# Tuning a minibinder against a DUF3293 protein

The target was a DUF3293 domain-containing protein from Xanthomonadales, possibly a single domain of the full protein. Its binding site combined loops rich in hydrophobic residues with helices bearing arginines.

Target sequence: MPNTPALMASTSTRPPSAPASSSRPCHKAPDRMPLPESIRRAWRETDYRVRLPHGGYVSIWCGRPLPSQLLALLRHADDPWGYITAWNPAGVRLPLASNKTRQRRLRDELKADRHRFFAGIGVGSNDWREPSLFVPGMTHAQLDAMARRFGQLSVVRGVGAGVAELHELI

Starting minibinder, 65 residues: MEEKLKISEEDLEGLSEGDVNSVKFFLRVILEFYRSGDITEKEALEDYKDLKDFVKERKEERRRR

Predicted starting complex, target first:
Amino acid sequence: MPNTPALMASTSTRPPSAPASSSRPCHKAPDRMPLPESIRRAWRETDYRVRLPHGGYVSIWCGRPLPSQLLALLRHADDPWGYITAWNPAGVRLPLASNKTRQRRLRDELKADRHRFFAGIGVGSNDWREPSLFVPGMTHAQLDAMARRFGQLSVVRGVGAGVAELHELI
Amino acid sequence: MEEKLKISEEDLEGLSEGDVNSVKFFLRVILEFYRSGDITEKEALEDYKDLKDFVKERKEERRRR
Repeated sequence: MPNTPALMASTSTRPPSAPASSSRPCHKAPDRMPLPESIRRAWRETDYRVRLPHGGYVSIWCGRPLPSQLLALLRHADDPWGYITAWNPAGVRLPLASNKTRQRRLRDELKADRHRFFAGIGVGSNDWREPSLFVPGMTHAQLDAMARRFGQLSVVRGVGAGVAELHELI
Repeated sequence: MEEKLKISEEDLEGLSEGDVNSVKFFLRVILEFYRSGDITEKEALEDYKDLKDFVKERKEERRRR
């Protein structure tokens, strides 16, 4: 069961004036293991790159529409899609051999479920690079379940040409 | 399951503070996803093995310094 944070209590002893300082709003209610904000920001700003079938790359950027070259890979214009990796679960940089084994398992599971997918690479600041897969037509329920099976804390997903979203899984 | 997924203080000896934090966080993720039913026992143990491999490699890297 996730933990529910207690509301922070105000300890002010001064009587406030009419538009007085109020005790703080709680904009987030952390309940289990919140994604650290610096990591969330880094992942939102990552270049989620996809290799096109005939060569070249296009980038998915969170907060922007899916590029038309990737939209062309959807069977229907309003299909869901996802961008997923098995590398570095929970943001932990695993040994290369472990990450290769995990990514092979991810590809095998996608094939077993009859998903088409296209190679990609997430490119972050410094030397952060994660082989990834663009999966047109994968429902968000399927995508989220698959990502959790590989210990991932987020995926990038969207619907058709709509805005790409970093979706948190915790 | 939780006793199978333990990492002792001895296992963590020699790791940087950042690596220790990463190990503890990943272990927590494995346990939470298992408890919620998102992963099976087999999948949790596979993730745990990968975590142990990370620890082993990071300790070996620090030993070579």

All structures and changes in binding described here came from computation, with nothing measured. Each design was built from, and compared with, the best one so far, called the reference. Replacements always refer to the binder.

## 1. p.Phe26Gln

Predicted affinity decreased with p.Phe26Gln. In the starting design, Phe26 of the binder's first helix lay against target Pro89, Ala90 and Val92. The variant had no reliable binding pose, probably because a polar amide covers this nonpolar loop poorly.

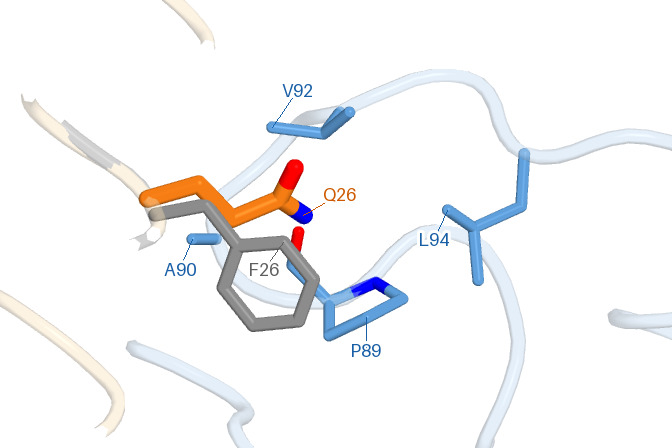
The p.Phe26Gln replacement on the reference pose near target Pro89, Ala90 and Val92, with the old side chain gray, the new one orange and target residues blue. In every panel, a dashed line is a polar contact in that particular model; the description keeps to bonds found in a majority of the models.

## 2. p.Phe33Trp, p.Asp50Ser, p.Phe54Ile

The calculation disfavored p.Phe33Trp with p.Asp50Ser and p.Phe54Ile. In the first helix, Phe33 had contacted target Arg148, Gly151 and Ile170. In the second, Asp50 had formed a salt bridge with target Arg102, and Phe54 had covered target Val92, Arg93 and Leu94. No dependable pose emerged, and either altered packing or the lost charge could have been responsible.

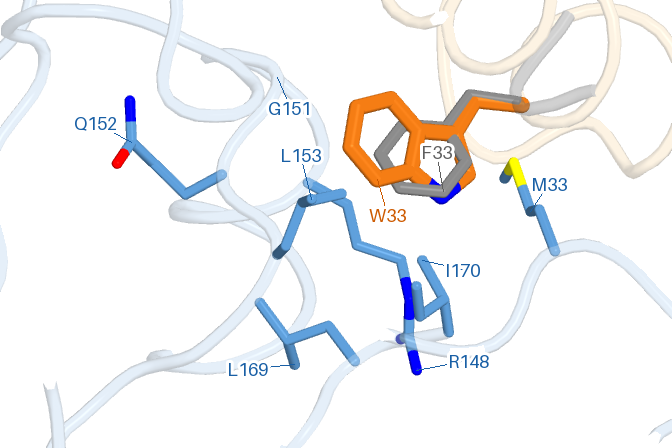
The p.Phe33Trp replacement on the reference pose, near target Arg148, Gly151 and Ile170.

## 3. p.Val29Ile, p.Asp53Ser, p.Phe54Trp

Combining p.Val29Ile, p.Asp53Ser and p.Phe54Trp gave weaker predicted binding. Val29, in the first helix, had nestled against target Met33, Ala90 and Leu153, while Asp53 only grazed target Pro95 and Ser98. Enlarging both Val29 and Phe54 may have crowded the interface, but the model could not place the binder with confidence.

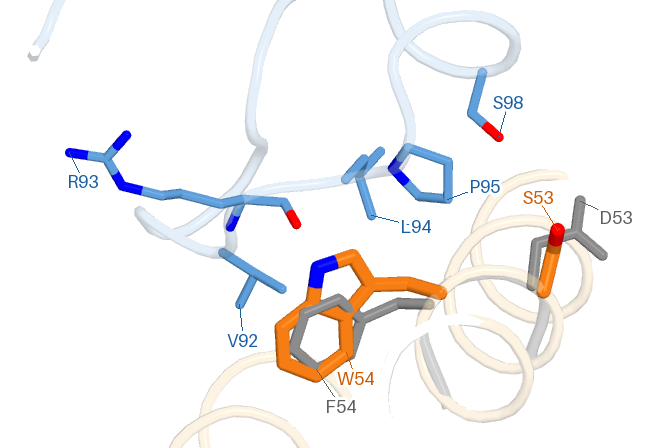
The p.Phe54Trp and p.Asp53Ser replacements on the reference pose, beside target Val92 to Pro95 and Ser98.

## 4. p.Glu32Pro

With p.Glu32Pro, predicted affinity fell. Glu32 had rested on target Met33, and the variant's pose was uncertain. Proline cannot donate a backbone hydrogen bond, so it may have distorted the first helix next to Phe33.

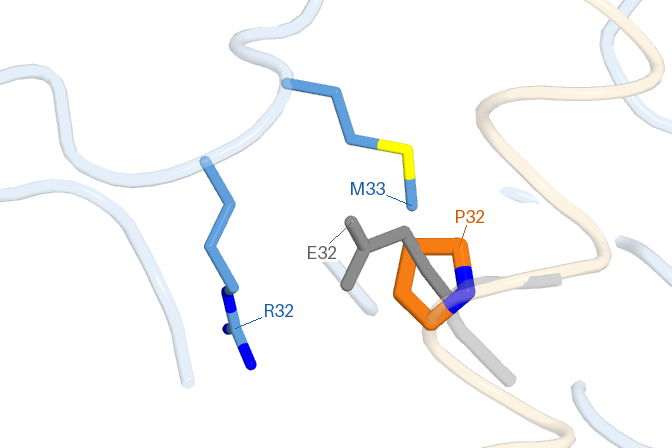
The p.Glu32Pro replacement on the reference pose, near target Arg32 and Met33.

## 5. p.Phe26Tyr, p.Glu32Gln, p.Phe54Trp

Predicted binding was about unchanged by p.Phe26Tyr, p.Glu32Gln and p.Phe54Trp together. The binder, however, sat differently. Tyr26 now met target Met33 and Pro36, Gln32 moved from target Met33 to Val92, and Trp54 left the target's Val92 to Leu94 stretch for Met33. The result therefore did not show that these side chains suited the original pose, and the reference stayed.

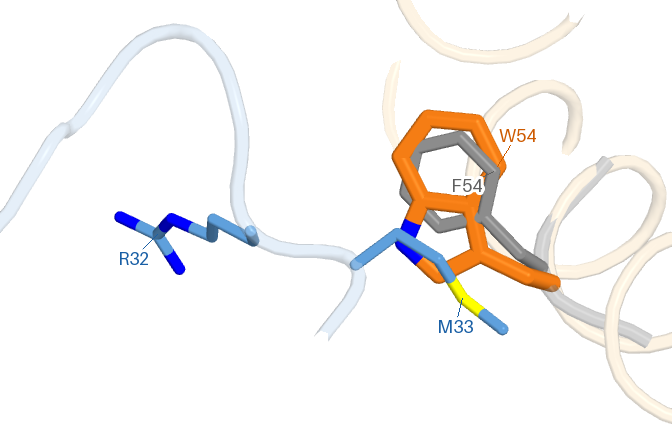
The p.Phe54Trp replacement, with the old binder laid onto the new pose near target Arg32 and Met33.

## 6. p.Phe54Asn

The replacement p.Phe54Asn was disfavored by the calculation. A small polar side chain took the place of the ring covering target Val92, Arg93 and Leu94, and no convincing pose remained. Loss of nonpolar contact was the likely cause.

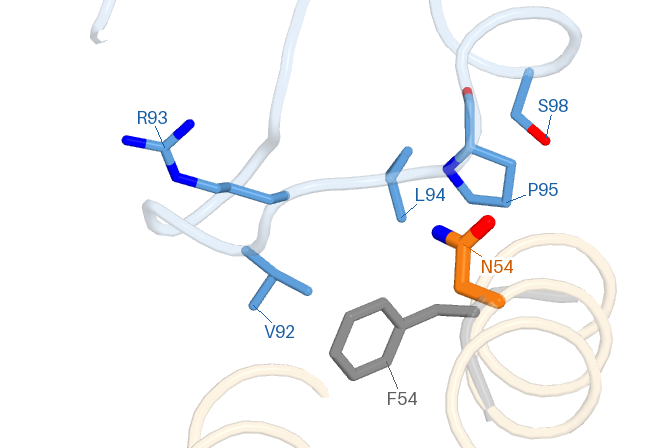
The p.Phe54Asn replacement on the reference pose, beside target Val92, Arg93 and Leu94.

## 7. p.Ile39Trp

Predicted binding was weaker with p.Ile39Trp. Ile39, in the loop between the binder's helices, had leaned on target Arg149. The bulky indole may not have fitted there, though the unreliable pose left this unconfirmed.

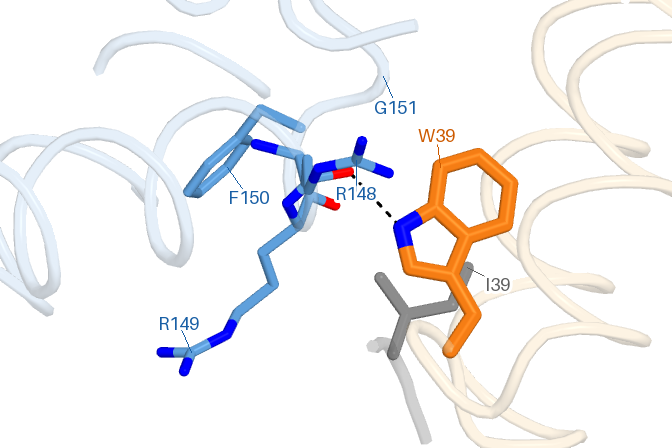
The p.Ile39Trp replacement near target Arg148, Arg149 and Phe150.

## 8. p.Val29Trp

Introducing p.Val29Trp lowered predicted affinity and left the binder without a well-defined position. Valine had fitted among target Met33, Ala90 and Leu153, where tryptophan was probably too large.

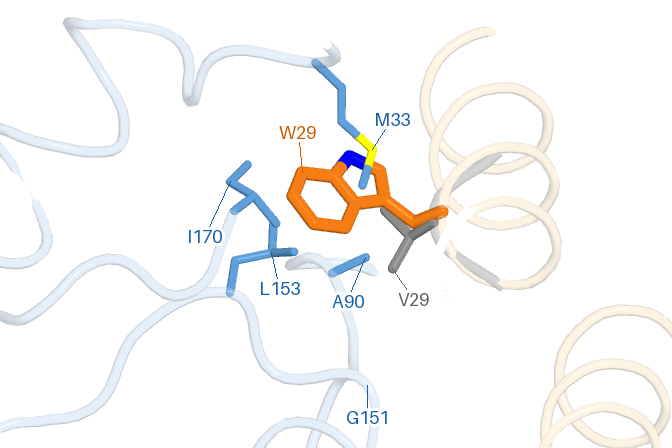
The p.Val29Trp replacement on the reference pose, near target Met33, Ala90 and Leu153.

## 9. p.Gly18Lys, p.Asn21Ala, p.Glu43Asp

Predicted affinity increased greatly with p.Gly18Lys, p.Asn21Ala and p.Glu43Asp. In the second helix, Glu43 had simply lain against target Arg149, whereas the shorter Asp43 also formed a salt bridge with it. Elsewhere, Ile39 gained contact with target Arg148, and Glu46 with target Arg105.

Binder positions 18 and 21 had no lasting target contact before or after, but lysine and alanine favor helices more than glycine and asparagine do, and may have steadied the first helix. The credit could not be divided among the replacements. All were carried forward in the new reference.

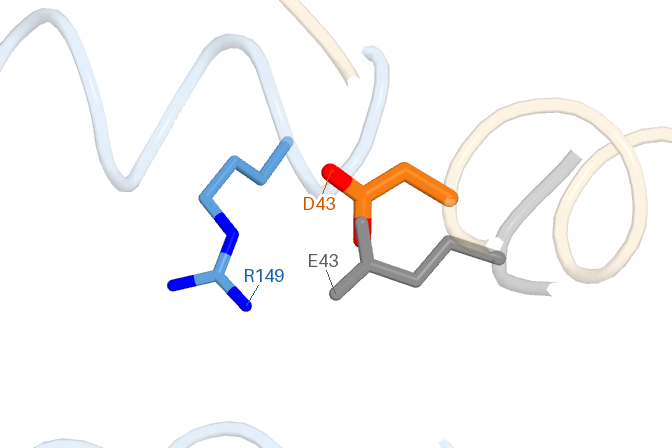
The p.Glu43Asp replacement beside target Arg149.

## 10. p.Ser36Gly, p.Glu46Asp, p.Asp50Glu

The calculation strongly disfavored p.Ser36Gly, p.Glu46Asp and p.Asp50Glu in combination. Ser36 had only brushed target His27 and Arg32, but Glu46 and Asp50 had formed salt bridges with target Arg105 and Arg102, respectively. No trustworthy pose survived although both charges were kept, hinting that side-chain reach or helix stability mattered.

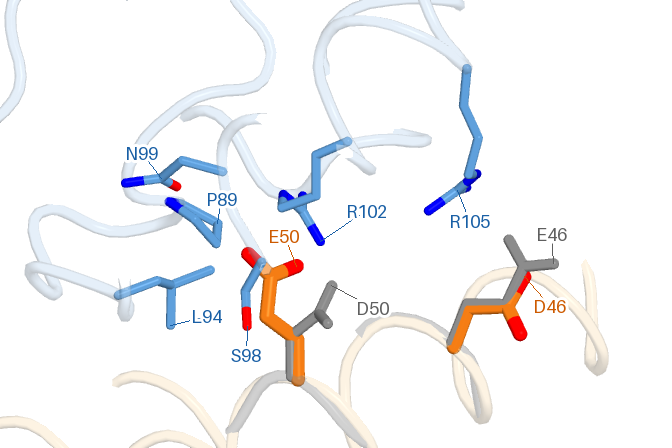
The p.Asp50Glu and p.Glu46Asp replacements on the reference pose, near target Leu94, Arg102 and Arg105.

## 11. p.Phe26Met

Predicted binding was much weaker with p.Phe26Met, and the pose became uncertain. Methionine is hydrophobic but flexible. Taken with the glutamine result, this suggested that target Pro89, Ala90 and Val92 were better served by a flat, rigid ring.

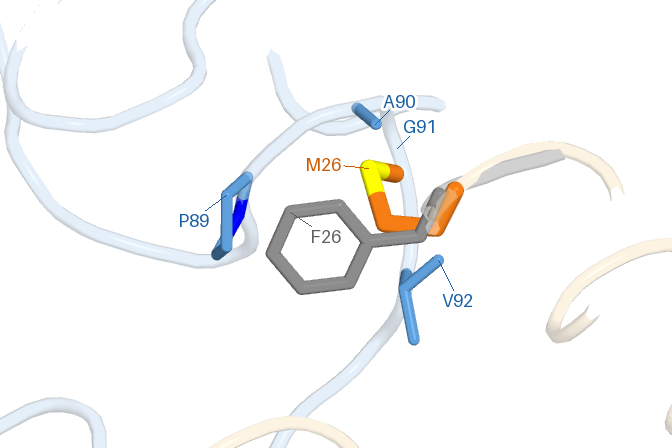
The p.Phe26Met replacement on the reference pose, beside target Pro89 to Val92.

## 12. p.Val29Met, p.Asp43Trp, p.Asp47Arg

Together, p.Val29Met, p.Asp43Trp and p.Asp47Arg sharply reduced predicted affinity. Val29 had touched target Met33 and Leu153, while Asp43 and Asp47 had paired with target Arg149 and Arg102. The design removed both acids and put a positive charge near these arginines. Repulsion and added bulk were plausible reasons why no reliable pose was found.

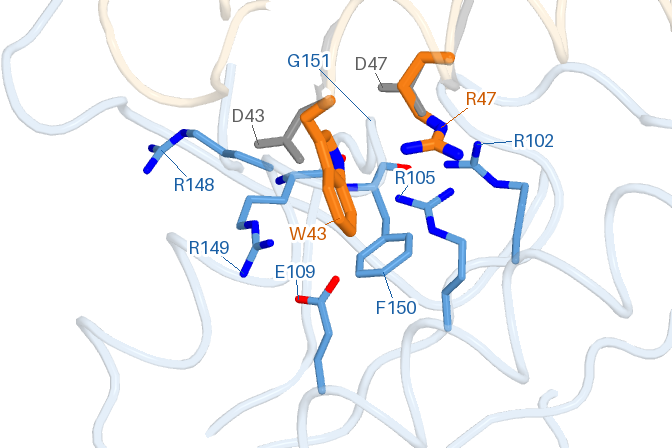
The p.Asp43Trp and p.Asp47Arg replacements on the reference pose, near target Arg102, Arg105 and Arg149.

## 13. p.Glu32Met, p.Asp50Thr, p.Asp53Gln

The design with p.Glu32Met, p.Asp50Thr and p.Asp53Gln had far weaker predicted binding and no settled pose. Threonine could not reproduce the salt bridge from Asp50 to target Arg102. That was a likely cost, although the changes facing target Met33, Pro95 and Ser98 may have contributed.

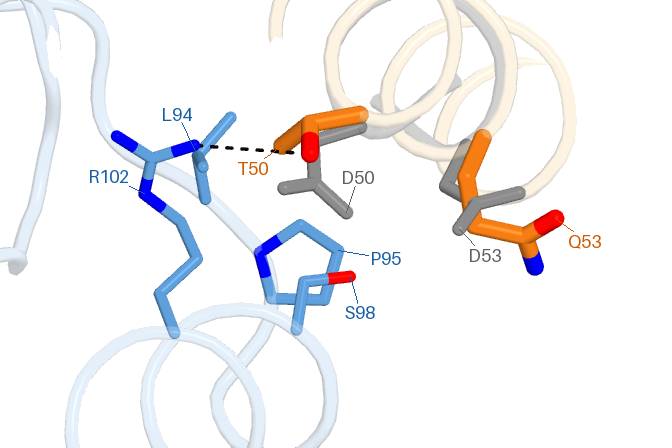
The p.Asp50Thr and p.Asp53Gln replacements near target Leu94, Pro95, Ser98 and Arg102.

## 14. p.Ser22Phe, p.Phe33Gln, p.Asp38Gln

Predicted affinity dropped steeply with p.Ser22Phe, p.Phe33Gln and p.Asp38Gln. Ser22 had made only glancing contact with target Val92. Phe33 and the loop residue Asp38 had both engaged target Arg148, through packing and a salt bridge. Removing ring and charge together may explain why the binder could no longer be placed reliably.

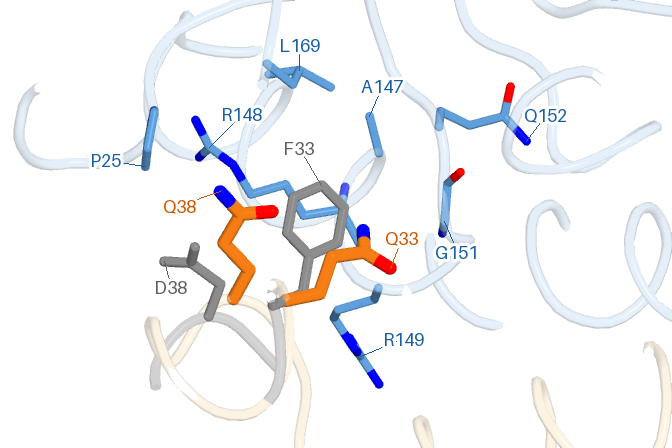
The p.Phe33Gln and p.Asp38Gln replacements on the reference pose, near target Arg148, Arg149 and Gly151.

## 15. p.Asp50Glu

On its own, p.Asp50Glu was strongly disfavored by the calculation. Asp50 had lain against target Leu94 while pairing with Arg102, and glutamate gave no credible pose. The extra methylene probably misplaced the carboxylate, and this replacement alone could have accounted for design 10.

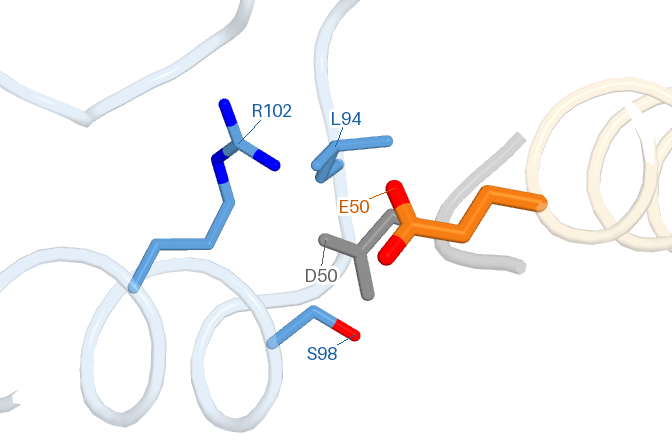
The p.Asp50Glu replacement near target Leu94, Ser98 and Arg102.

## 16. p.Glu46Asp

Predicted binding became much weaker with p.Glu46Asp alone. Asp46 kept the salt bridge to target Arg105 but lost the packing that glutamate had made against it. Binder Arg28 also lost touch with target Met33. These modest changes did not fully explain so large a decline.

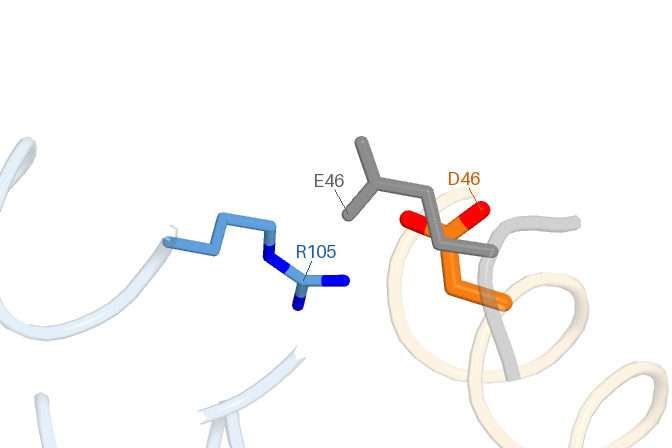
The p.Glu46Asp replacement beside target Arg105.

## 17. p.Asp47Asn

The replacement p.Asp47Asn produced a large increase in predicted affinity. Asp47 of the second helix had formed a salt bridge with target Arg102. Asn47 hydrogen-bonded to that arginine and also to the backbone of target Arg149. An amide can both donate and accept hydrogen bonds, which probably let it link these two parts of the site. Although Glu46 stopped packing against target Arg105, this design became the reference.

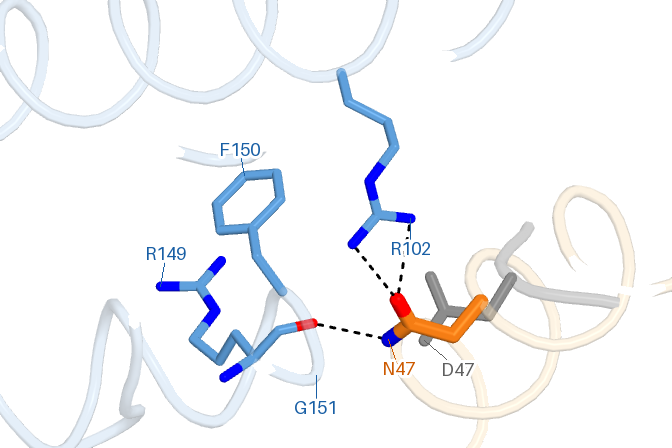
The p.Asp47Asn replacement near target Arg102, Arg149 and Phe150.

## 18. p.Asp19Glu, p.Val29Thr, p.Phe33Val

The calculation heavily disfavored p.Asp19Glu with p.Val29Thr and p.Phe33Val. The binder shifted to another pose, bringing position 19, previously without a stable contact, onto target Pro36. Thr29 left target Met33 and Leu153 for Pro89, Ala90 and Val92. Val33 only skimmed target Pro89, Val92 and Leu94, far from a substitute for phenylalanine's packing on target Arg148, Gly151 and Ile170. Reduced hydrophobic surface may have loosened the first helix's hold.

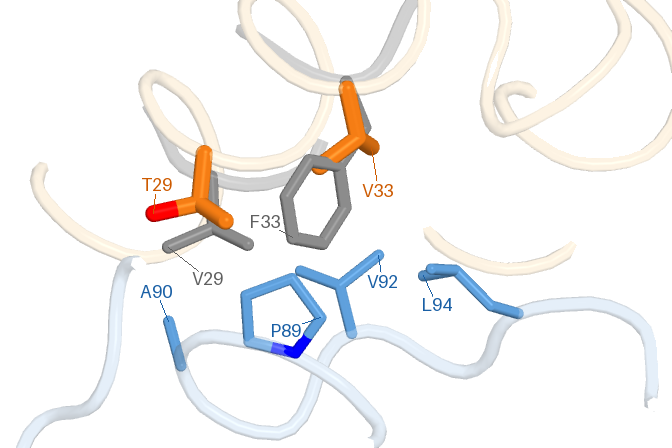
The p.Val29Thr and p.Phe33Val replacements, with the old binder laid onto the new pose near target Pro89, Ala90, Val92 and Leu94.

## 19. p.Glu46Asp

Made alongside Asn47, p.Glu46Asp gave stronger predicted binding. Both the old and new side chains formed a salt bridge with target Arg105, so the contacts at this position did not explain the gain. Unlike in design 16, Glu46 had no packing on that arginine to lose, which may have made shortening it less costly. The replacement was kept.

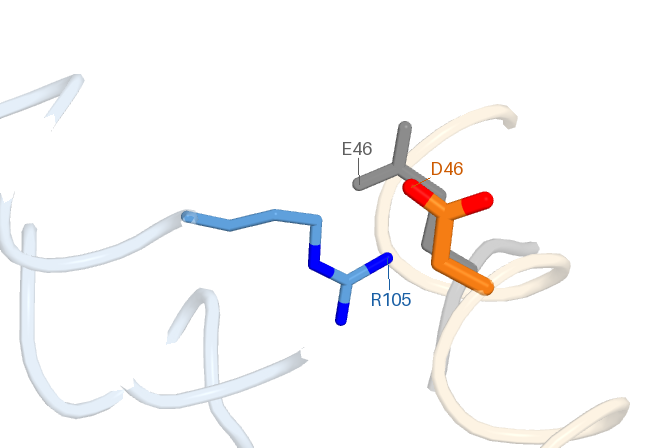
The p.Glu46Asp replacement next to target Arg105.

## The final design

Design 19 was the best overall, with far stronger predicted binding than the start and a confidently modelled interface. It carried p.Gly18Lys, p.Asn21Ala, p.Glu43Asp, p.Glu46Asp and p.Asp47Asn.

Final sequence: MEEKLKISEEDLEGLSEKDVASVKFFLRVILEFYRSGDITEKDALDNYKDLKDFVKERKEERRRR

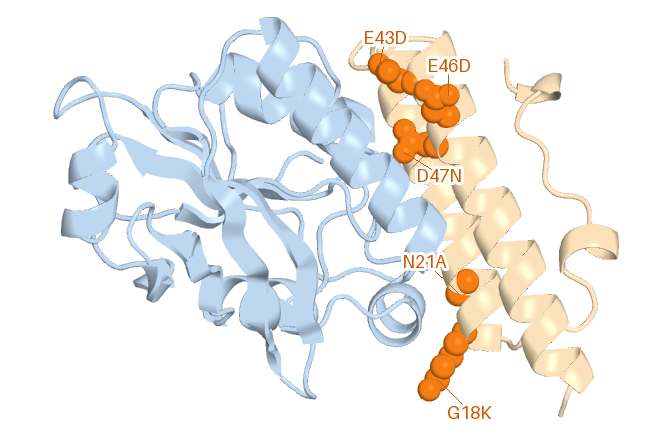
The final complex, with the target pale blue, the binder pale orange and side chains differing from the start as orange spheres.

## What this target wants from a binder

The predictions favored keeping the binder's hydrophobic face. Phe25, never varied, covered target Met33, Ala90 and Leu153, with the compact Val29 also on Leu153. Phe26 and Phe54 lay along the target's Pro89 to Leu94 loop, and Phe33 met target Arg148, Gly151 and Ile170.

Against the target's arginines, the calculation favored short polar side chains: binder Asp38 at Arg148, Asp43 at Arg149, Asp46 at Arg105, and Asp50 at Arg102 and Arg105. Position 47 did better as a neutral asparagine, linking target Arg102 to the Arg149 backbone, and Asp46 was favored only once that asparagine was present. Lys18 and Ala21 arrived with Asp43 and may have supported the helix.

The predictions argued against losing the ring at binder position 26 or 54, tryptophan at 29 or 39, proline at 32, and even the conservative change to glutamate at 50.